# Antibody Fv edits against an EthD domain-containing protein

The site on this EthD domain-containing protein from Hyphomicrobiales posed a mixed chemical problem. Its helices and strands offered leucine, methionine and phenylalanine side chains, interspersed with acidic and basic residues. A binder had to cover nonpolar surface while leaving those charges with either water or a partner.

Target sequence: MARMVVIYPTPENVEAFDRHYFEIHVPLAKKIPGLRKYEVSDGPIATPVGPSSIHRIGTLHFDDLAAIKKAFASPEGQAAAADRRLFAPDDSGVQMFLFDDRDV

Starting Fv: VH: QVQLVQSGAEVKKPGASVKVSCKASGYNIGWSAVNWVRQAPGQGLEWMGWIVADFIETKYAQKVQGRVTMTADTSTSTAYMDLRSLRSDDTAVYYCARLPLTAKDIEKHVWGQGTTVTVSS VL: DIVMTQTPLSLSVTPGQPASISCKSSQSLENIFIIGALYWYLQKPGQPPQLLIYEVSNRFSGVPDRFSGSGSGTDFTLKISRVEAEDVGIYYCMQTFLLPFTFGQGTKVEIK

Predicted complex (target, then binder):
């Protein structure tokens, strides 16, 4: 099992971000081939030392890292990746992590 | 039919400002980037920045950072590029363009006709 | 910034003969999210750039099949199998892999 975690810092316009994210981006991302599960954070994100500078965390689940690579080579994956570049551009501070999971 | 129509030519003195308009028809500018690209006489193409209107997102090339402001009015489908503190090396044709990032949207690829800005004393 | 280097900068071609233009990027134009970030344009005198090739190798609507694009990573090529008089102009490659988007210096194609 593998996942991609996408961490969005608090945007300048939270309302516009959320409207686009849920109305446009999430539907595009749900079309990505090989996607097993898609979870997003709900409400404020807390830290042990106070309020977070992070607005949204998305987690996308796939069978393995190769499945993630294949998914984003597809037209649907390309469309979702291009959409992310509009509402959270490459230099916005968005972070993406891809990794295999194991039970411990 | 997707079309971008720009404002007319401008002649300016050094230190002045210029504001170029770019009116879109046949598509909604709110969900796409309007790119600005300039071309000095006899030179290549230089990307200046973009604006995504519904998000009020702008990105500028480092060379013009601090001197340029890109805005948009979605009610009139018009984007604007305001370049301040003009210098003689800002003399160029300024284009607005829609440059889609995916094959899905490629038929919406379009350039404006260009706006000549001449900066001379 | 990603530097796009075109060669040659000028090309004089006998009508009906092939032409080839190279575009080299200062870093790879692909990762797992972005695999088609290279475009080719033709700019005719007094006109805005017109799109020829998108996503490395796809011809835009109305572009003749004598134009073809290829490449990957850092090395890209535009080929014209038989140059015609209407192909005269300046050819640019452009990358959309990272902001700022950047163009090659241009290749002027002339008929001799």
């Amino acid at each position: 099992m593998a996942r991609m975690v996408v961490i969005y810092p608090t945007p300048e316009n939270v309302e516009a971000f959320d409207r686009h994210y849920f109305e446009i981006h999430v539907p595009l991302a749900k079309k990505i081939p090989g996607l097993r599960k898609y979870e997003v954070s709900d409400g404020p994100i807390a830290t042990p030392v106070g309020p977070s500078s992070i607005h949204r965390i998305g987690t996308l689940h796939f069978d393995d890292l190769a499945a993630i690579k294949k998914a984003f080579a597809s037209p649907e994956g390309q469309a979702a990746a291009a959409d992310r570049r509009l509402f959270a551009p490459d230099d916005s501070g968005v972070q993406m992590f891809l990794f295999d999971d194991r039970d411990v | 039919q997707v079309q971008l129509v720009q404002s007319g030519a401008e002649v300016k003195k050094p230190g002045a400002s210029v504001k170029v308009s770019c009116k879109a028809s046949g598509y909604n500018i709110g969900w796409s980037a309007v790119n600005w690209v300039r071309q000095a006489p006899g030179q290549g193409l230089e990307w200046m920045g973009w604006i995504v209107a519904d998000f009020i997102e702008t990105k500028y090339a480092q060379k013009v950072q601090g001197r340029v402001t890109m805005t948009a009015d979605t009610s009139t489908s018009t984007a604007y590029m305001d370049l301040r503190s003009l210098r003689s090396d800002d003399t160029a044709v300024y284009y607005c363009a829609r440059l889609p990032l995916t094959a899905k949207d490629i038929e919406k690829h379009v350039w404006g006709q260009g706006t000549t800005v001449t900066v001379s004393s | 910034d990603i530097v796009m280097t075109q060669t040659p900068l000028s090309l004089s071609v006998t009508p009906g003969q092939p032409a080839s233009i190279s575009c080299k990027s200062s870093q790879s134009l692909e990762n797992i999210f972005i695999i088609g970030a290279l475009y080719w344009y033709l700019q005719k005198p007094g006109q805005p750039p017109q799109l020829l090739i998108y996503e490395v190798s796809n011809r835009f609507s109305g572009v003749p099949d004598r134009f073809s694009g290829s490449g990957s990573g850092t090395d890209f090529t535009l080929k014209i199998s038989r140059v015609e008089a209407e192909d005269v102009g300046i050819y640019y490659c452009m990358q959309t892999f990272l902001l700022p988007f950047t163009f090659g210096q241009g290749t002027k194609v002339e008929i001799k």

All structures and binding effects described here were predicted by computation, and none was measured in a laboratory. Numbering runs sequentially along each chain. Binder residues are marked VH or VL, and each mutant was compared with the parent sequence, the best design up to that point.

## VH Phe55 to Met and VL Phe101 to Glu

These edits, in CDR-H2 and CDR-L3, reduced predicted target engagement. Neither the start nor the mutant could be placed reliably on the target, so contacts could not explain the result. Both phenylalanines stayed.

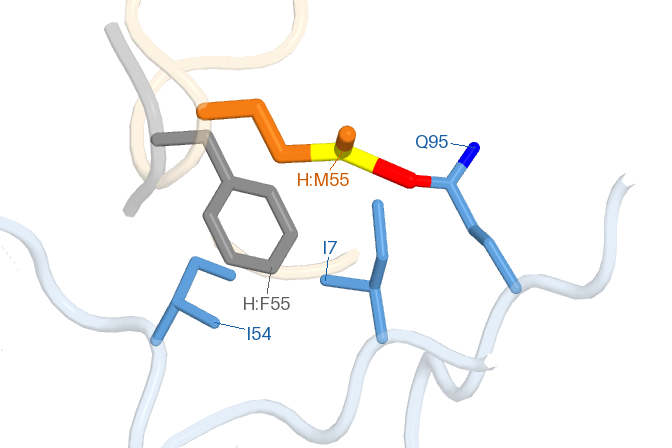
VH Phe55 to Met near target Ile7, Ile54 and Gln95, with the old binder overlaid on the new pose (old side chain gray, new orange, target blue). These views use one predicted model apiece and draw its polar contacts as dashes; the description keeps to bonds found in a majority of the models.

## VH Trp31 to Ser

The Ser mutant was a better predicted binder and became the parent sequence. A previously uncertain pose became defined, with this CDR-H1 serine grazing target Leu86. So marginal a contact suggested that the benefit came from removing an obstructive indole.

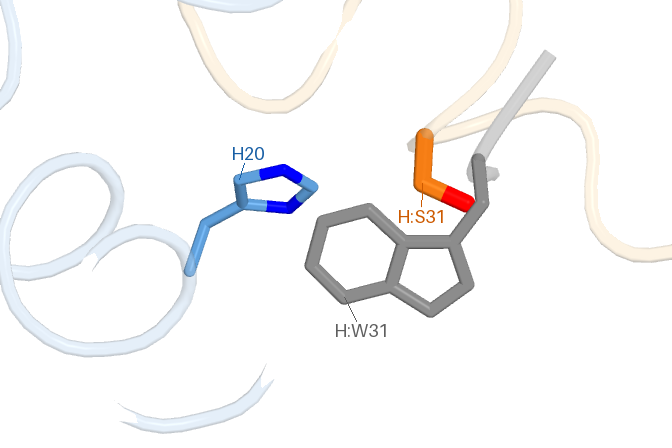
VH Trp31 to Ser, with target His20.

## VH Thr102 to Gly and VL Leu98 to Ser

The outcome of this pair was a gain in predicted binding, and both edits were kept. In CDR-H3, glycine only brushed target Ala82, where threonine had packed. The VL serine retained leucine's faint contact with target Arg85 but not with Asp90. Meanwhile, VH Lys104 settled against target Leu28. Smaller side chains may have let the loops seat better, though neither edit was tested alone.

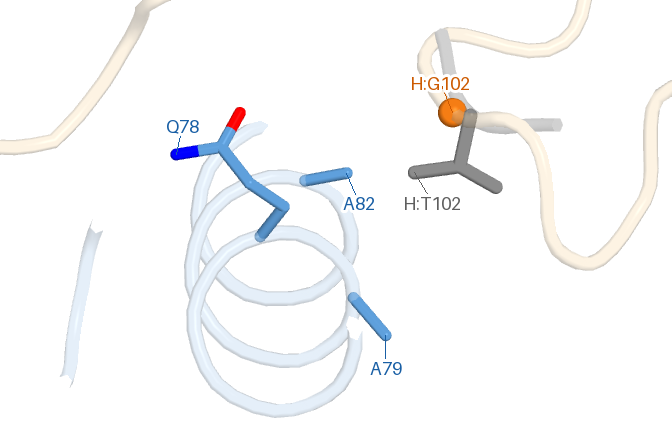
VH Thr102 to Gly, with target Gln78, Ala79 and Ala82.

## VH Lys59 to His

Histidine at this CDR-H2 position lowered the computed affinity. A salt bridge to target Asp91 became a hydrogen bond, probably a poorer match because histidine is mostly neutral. Lysine was retained.

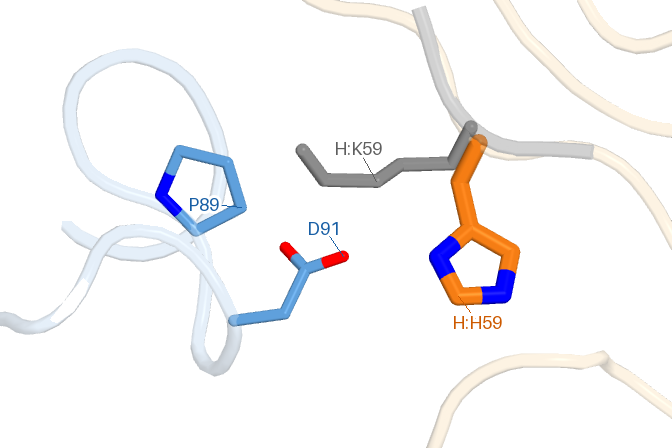
VH Lys59 to His, with target Pro89 and Asp91.

## VH Ser31 to Thr and VH Lys59 to Asp

With these edits, the binder was predicted to hold the target far less firmly, and both were dropped. No reliable pose remained. Aspartate may have repelled target Asp91, the lysine's former partner, although threonine could also have interfered where serine had grazed target Leu86.

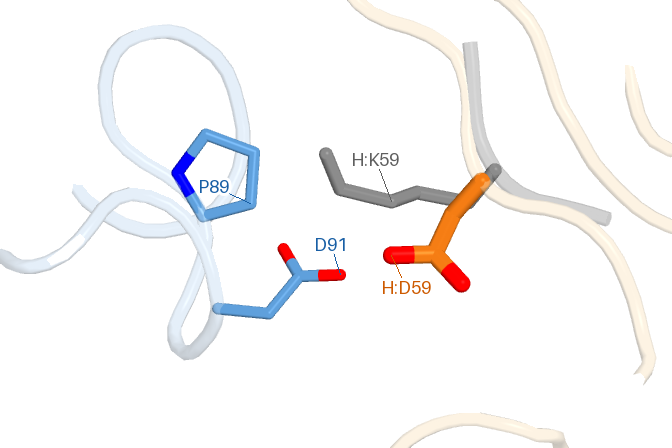
VH Lys59 to Asp, with target Pro89 and Asp91.

## VH Glu57 to Asn

The Asn mutant far outperformed the parent sequence in modelled binding and replaced it. This CDR-H2 residue still lay against target Pro89 and added a hydrogen bond to the backbone of target Leu86. VH Leu101 also gained contact with that leucine, while VH Ile56 lost target Asn13. Both the new bond and the removal of negative charge near target acids plausibly helped.

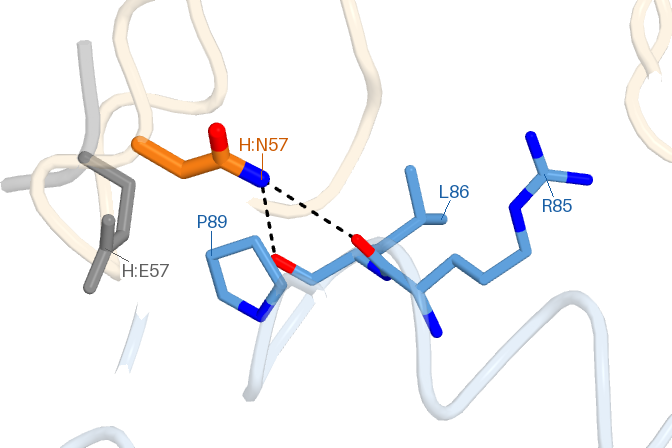
VH Glu57 to Asn, with target Arg85, Leu86 and Pro89.

## VH Gly102 to Ser and VL Thr96 to Tyr

Together, these edits improved predicted engagement and were carried forward. Serine lightly touched target Gln78, Ala79 and Ala82, whereas glycine by then had no persistent contact. The CDR-L3 tyrosine preserved threonine's backbone hydrogen bond to target Arg85, and VH Leu101 lost its packing against target Leu86. These shifts did not clearly explain the gain.

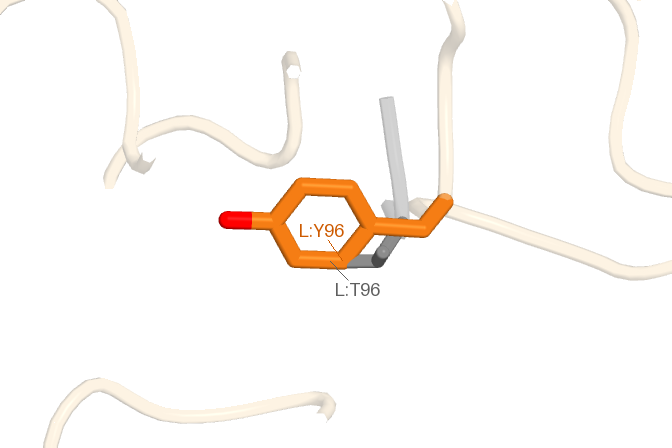
VL Thr96 to Tyr, with no target residue close enough to draw.

## VH Leu101 to Glu

The Glu mutant was a worse predicted binder and was set aside. This CDR-H3 residue still packed against target Arg85 and added a salt bridge to it. VH Trp50 and VH Asn57 also reached that arginine, and VH Phe55 met target Ala16. The contacts did not account for the loss, but stripping water from a carboxylate may have cost more than they returned.

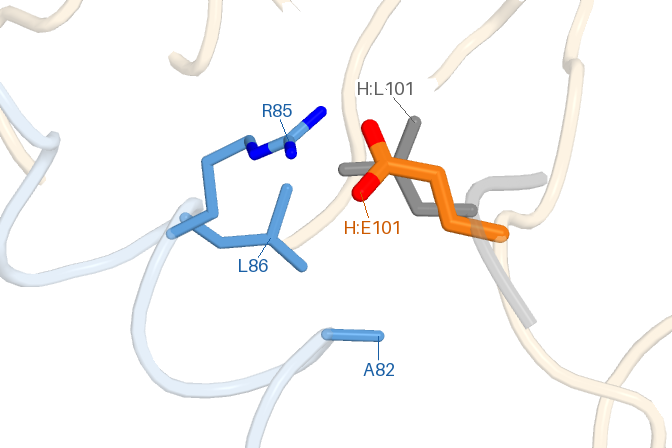
VH Leu101 to Glu, with target Ala82, Arg85 and Leu86.

## VH Asn57 to Lys and VL Ile32 to Trp

This pair brought a gain in computed binding and gave the next parent sequence. Lysine exchanged the hydrogen bond to target Leu86 for a salt bridge with target Glu12, while staying against Pro89. In CDR-L1, isoleucine had reached only target Leu98, but tryptophan also covered Leu65, Ile68 and Lys69.

Elsewhere, VH Phe55, VH Leu101 and VL Ile34 gained packing against target Ala16, Ala82 and Arg85, respectively, and VH Lys59 came away from target Asp91. The charge pair, the broader aromatic surface or both could have been responsible.

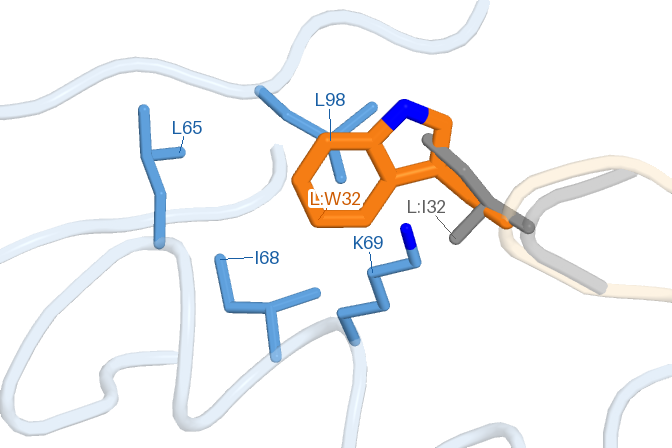
VL Ile32 to Trp, with target Leu65, Ile68, Lys69 and Leu98.

## VH Leu101 to Tyr

Tyrosine lowered the predicted affinity, so leucine stayed. The ring kept the contacts with target Ala82 and Arg85 and added Leu86, and CDR-H2 made new contacts with target Pro89 and Asn13. However, VH Val52 lost target Leu86, and VH Lys104 lost target Leu28 and Ala79. The larger side chain appeared to displace its neighbours.

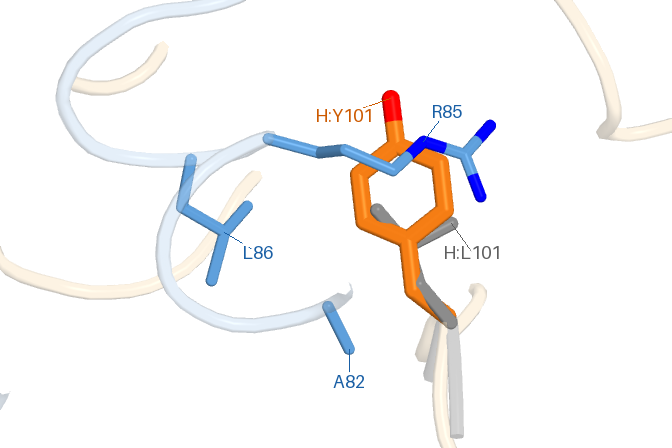
VH Leu101 to Tyr, with target Ala82, Arg85 and Leu86.

## VH Lys57 to Ala and VH Leu101 to Ile

With this pair, the modelled binder held the target much less firmly, and neither edit was kept. Alanine lost the salt bridge to target Glu12 and scarcely reached Pro89. Isoleucine retained leucine's partners, but VH Val52, VH Phe55 and VH Lys104 lost target Leu86, Ala16 and Leu28, respectively. The missing lysine was a likely cause, though isoleucine's branching may have contributed.

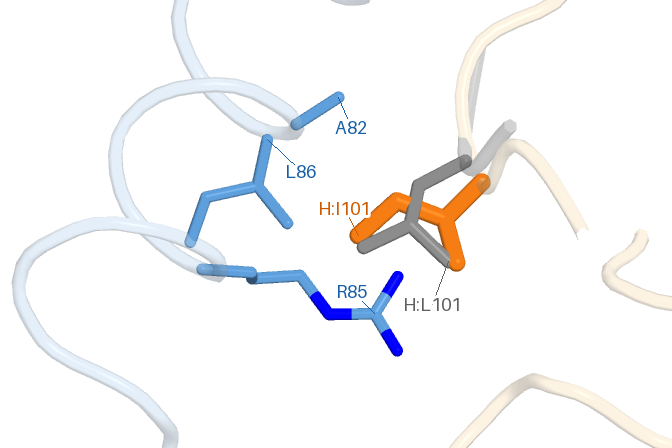
VH Leu101 to Ile, with target Ala82, Arg85 and Leu86.

## VH Ile56 to Gly and VL Trp32 to Phe

This mutant underperformed the parent sequence in predicted binding and was dropped. Isoleucine had rested on target Glu12 and Asn13, whereas glycine only skimmed Glu12. The neighbouring VH Lys57 lost its salt bridge, and VH Phe55 lost target Ala16. Of tryptophan's partners, the VL phenylalanine kept only target Lys69. Both edits thinned the interface, and their effects could not be separated.

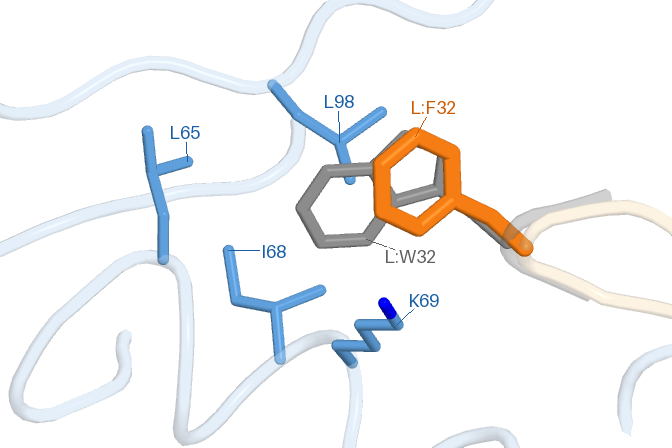
VL Trp32 to Phe, with target Leu65, Ile68, Lys69 and Leu98.

## VL Phe97 to Tyr

Predicted engagement with tyrosine was comparable to that of the parent sequence, which stayed unchanged. Both residues made a backbone hydrogen bond from CDR-L3 to target Arg85, and the added hydroxyl found no evident partner.

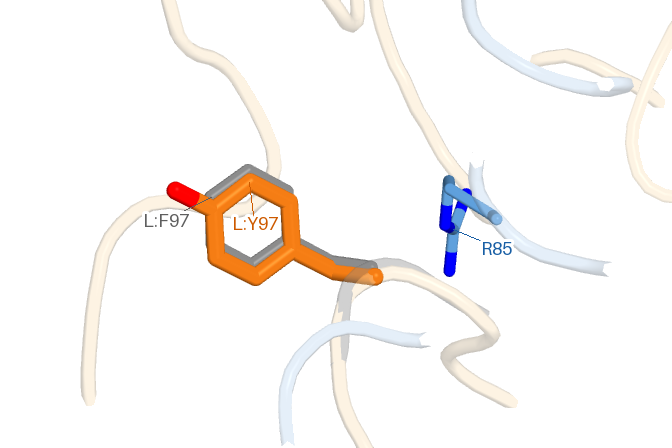
VL Phe97 to Tyr, with target Arg85.

## VH Trp50 to Tyr and VL Ile35 to Gln

This mutant was a far worse predicted binder and was discarded. In CDR-H2, tyrosine gave up tryptophan's packing against target Leu86 for a glancing contact with Pro89. In CDR-L1, glutamine stayed against target Gln78 and added a backbone hydrogen bond to it, but lost Ala73. VH Ile56 and VH Leu101 also lost some packing, although VH Asp54 gained a backbone hydrogen bond to target Asn13. The polar gains apparently did not offset the lost packing.

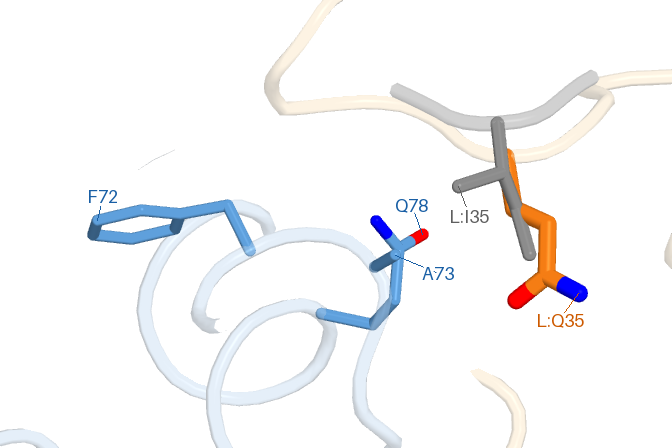
VL Ile35 to Gln, with target Phe72, Ala73 and Gln78.

## VH Val52 to Trp and VL Phe97 to Gln

The outcome of these edits was a large loss of computed binding, and the parent sequence stood. Valine had contacted target Leu86, and tryptophan extended to His20 and Phe87 as well. VH Phe55 lost target Leu86 and met Phe17, while VH Lys57 lost target Glu12 and Pro89, suggesting crowding within CDR-H2. Glutamine kept the backbone bond to target Arg85, but removing the VL ring may also have mattered.

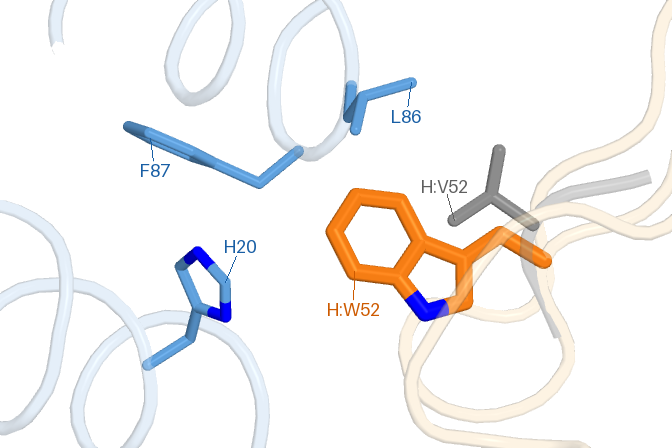
VH Val52 to Trp, with target His20, Leu86 and Phe87.

## VH Ser102 to Leu and VL Phe33 to Ser

This pair sharply lowered the expected affinity and was not kept. The CDR-L1 serine retained contact with target Phe72 and the backbone bond to Gln78, but lost Met4, Met96 and Leu98. VL Trp32 partly filled in. Leucine packed against target Gln78, Ala79 and Ala82, which VH Ser102 had only brushed, while VH Val52, VH Leu101 and VH Lys104 lost packing. Poorer nonpolar coverage and crowding in CDR-H3 were both plausible causes.

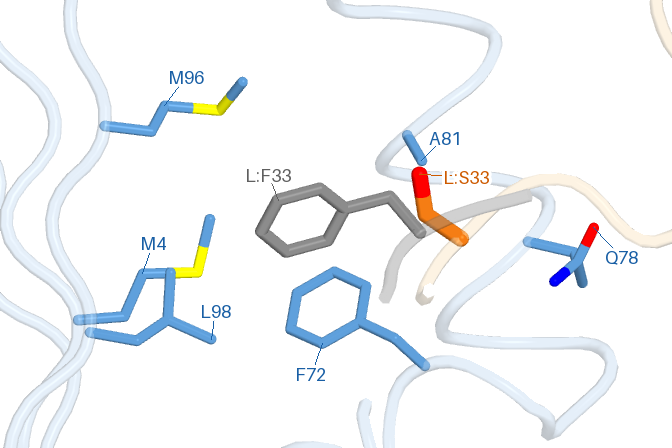
VL Phe33 to Ser, with target Met4, Phe72, Gln78, Ala81, Met96 and Leu98.

## The resulting design and what the predictions favored

The best design carried VH Ser31, Lys57 and Ser102 with VL Trp32, Tyr96 and Ser98. It was predicted to bind far better than the start, through a confidently modelled interface.

Final Fv: VH: QVQLVQSGAEVKKPGASVKVSCKASGYNIGSSAVNWVRQAPGQGLEWMGWIVADFIKTKYAQKVQGRVTMTADTSTSTAYMDLRSLRSDDTAVYYCARLPLSAKDIEKHVWGQGTTVTVSS VL: DIVMTQTPLSLSVTPGQPASISCKSSQSLENWFIIGALYWYLQKPGQPPQLLIYEVSNRFSGVPDRFSGSGSGTDFTLKISRVEAEDVGIYYCMQYFSLPFTFGQGTKVEIK

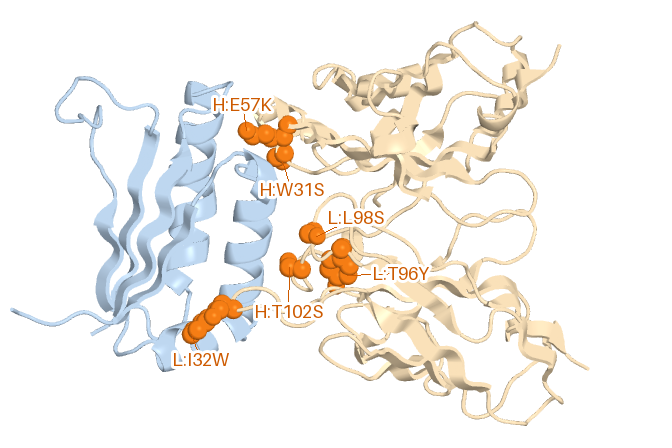
The final complex, with the target pale blue, the binder pale orange and the side chains that differ from the start as orange spheres.

The predictions favored large nonpolar side chains in CDR-L1. VL Trp32 and VL Phe33 covered the target patch around Met4, Leu65, Ile68, Phe72, Met96 and Leu98, with VL Ile35 on target Ala73. VH Trp50, a compact VH Val52 and VH Phe55 surrounded target Leu86. Beside them, VH Ile56 supplied packing and VH Lys57 a positive charge for target Glu12. Target Arg85 was met by packing from VH Leu101 and VL Ile34 and by backbone bonds from VL Tyr96 and VL Phe97, where tyrosine served equally well. Many of these preferences rested on contacts and paired edits.

Single edits argued against tryptophan at VH 31, glutamate at VH 57, and glutamate or tyrosine at VH 101. They also favored lysine over histidine at VH 59, at least while it reached target Asp91. Paired edits cautioned against bulk at VH 52 and VH 102. Overall, the predictions favored side chains that fitted without dislodging their neighbours, and added contacts alone were a poor guide.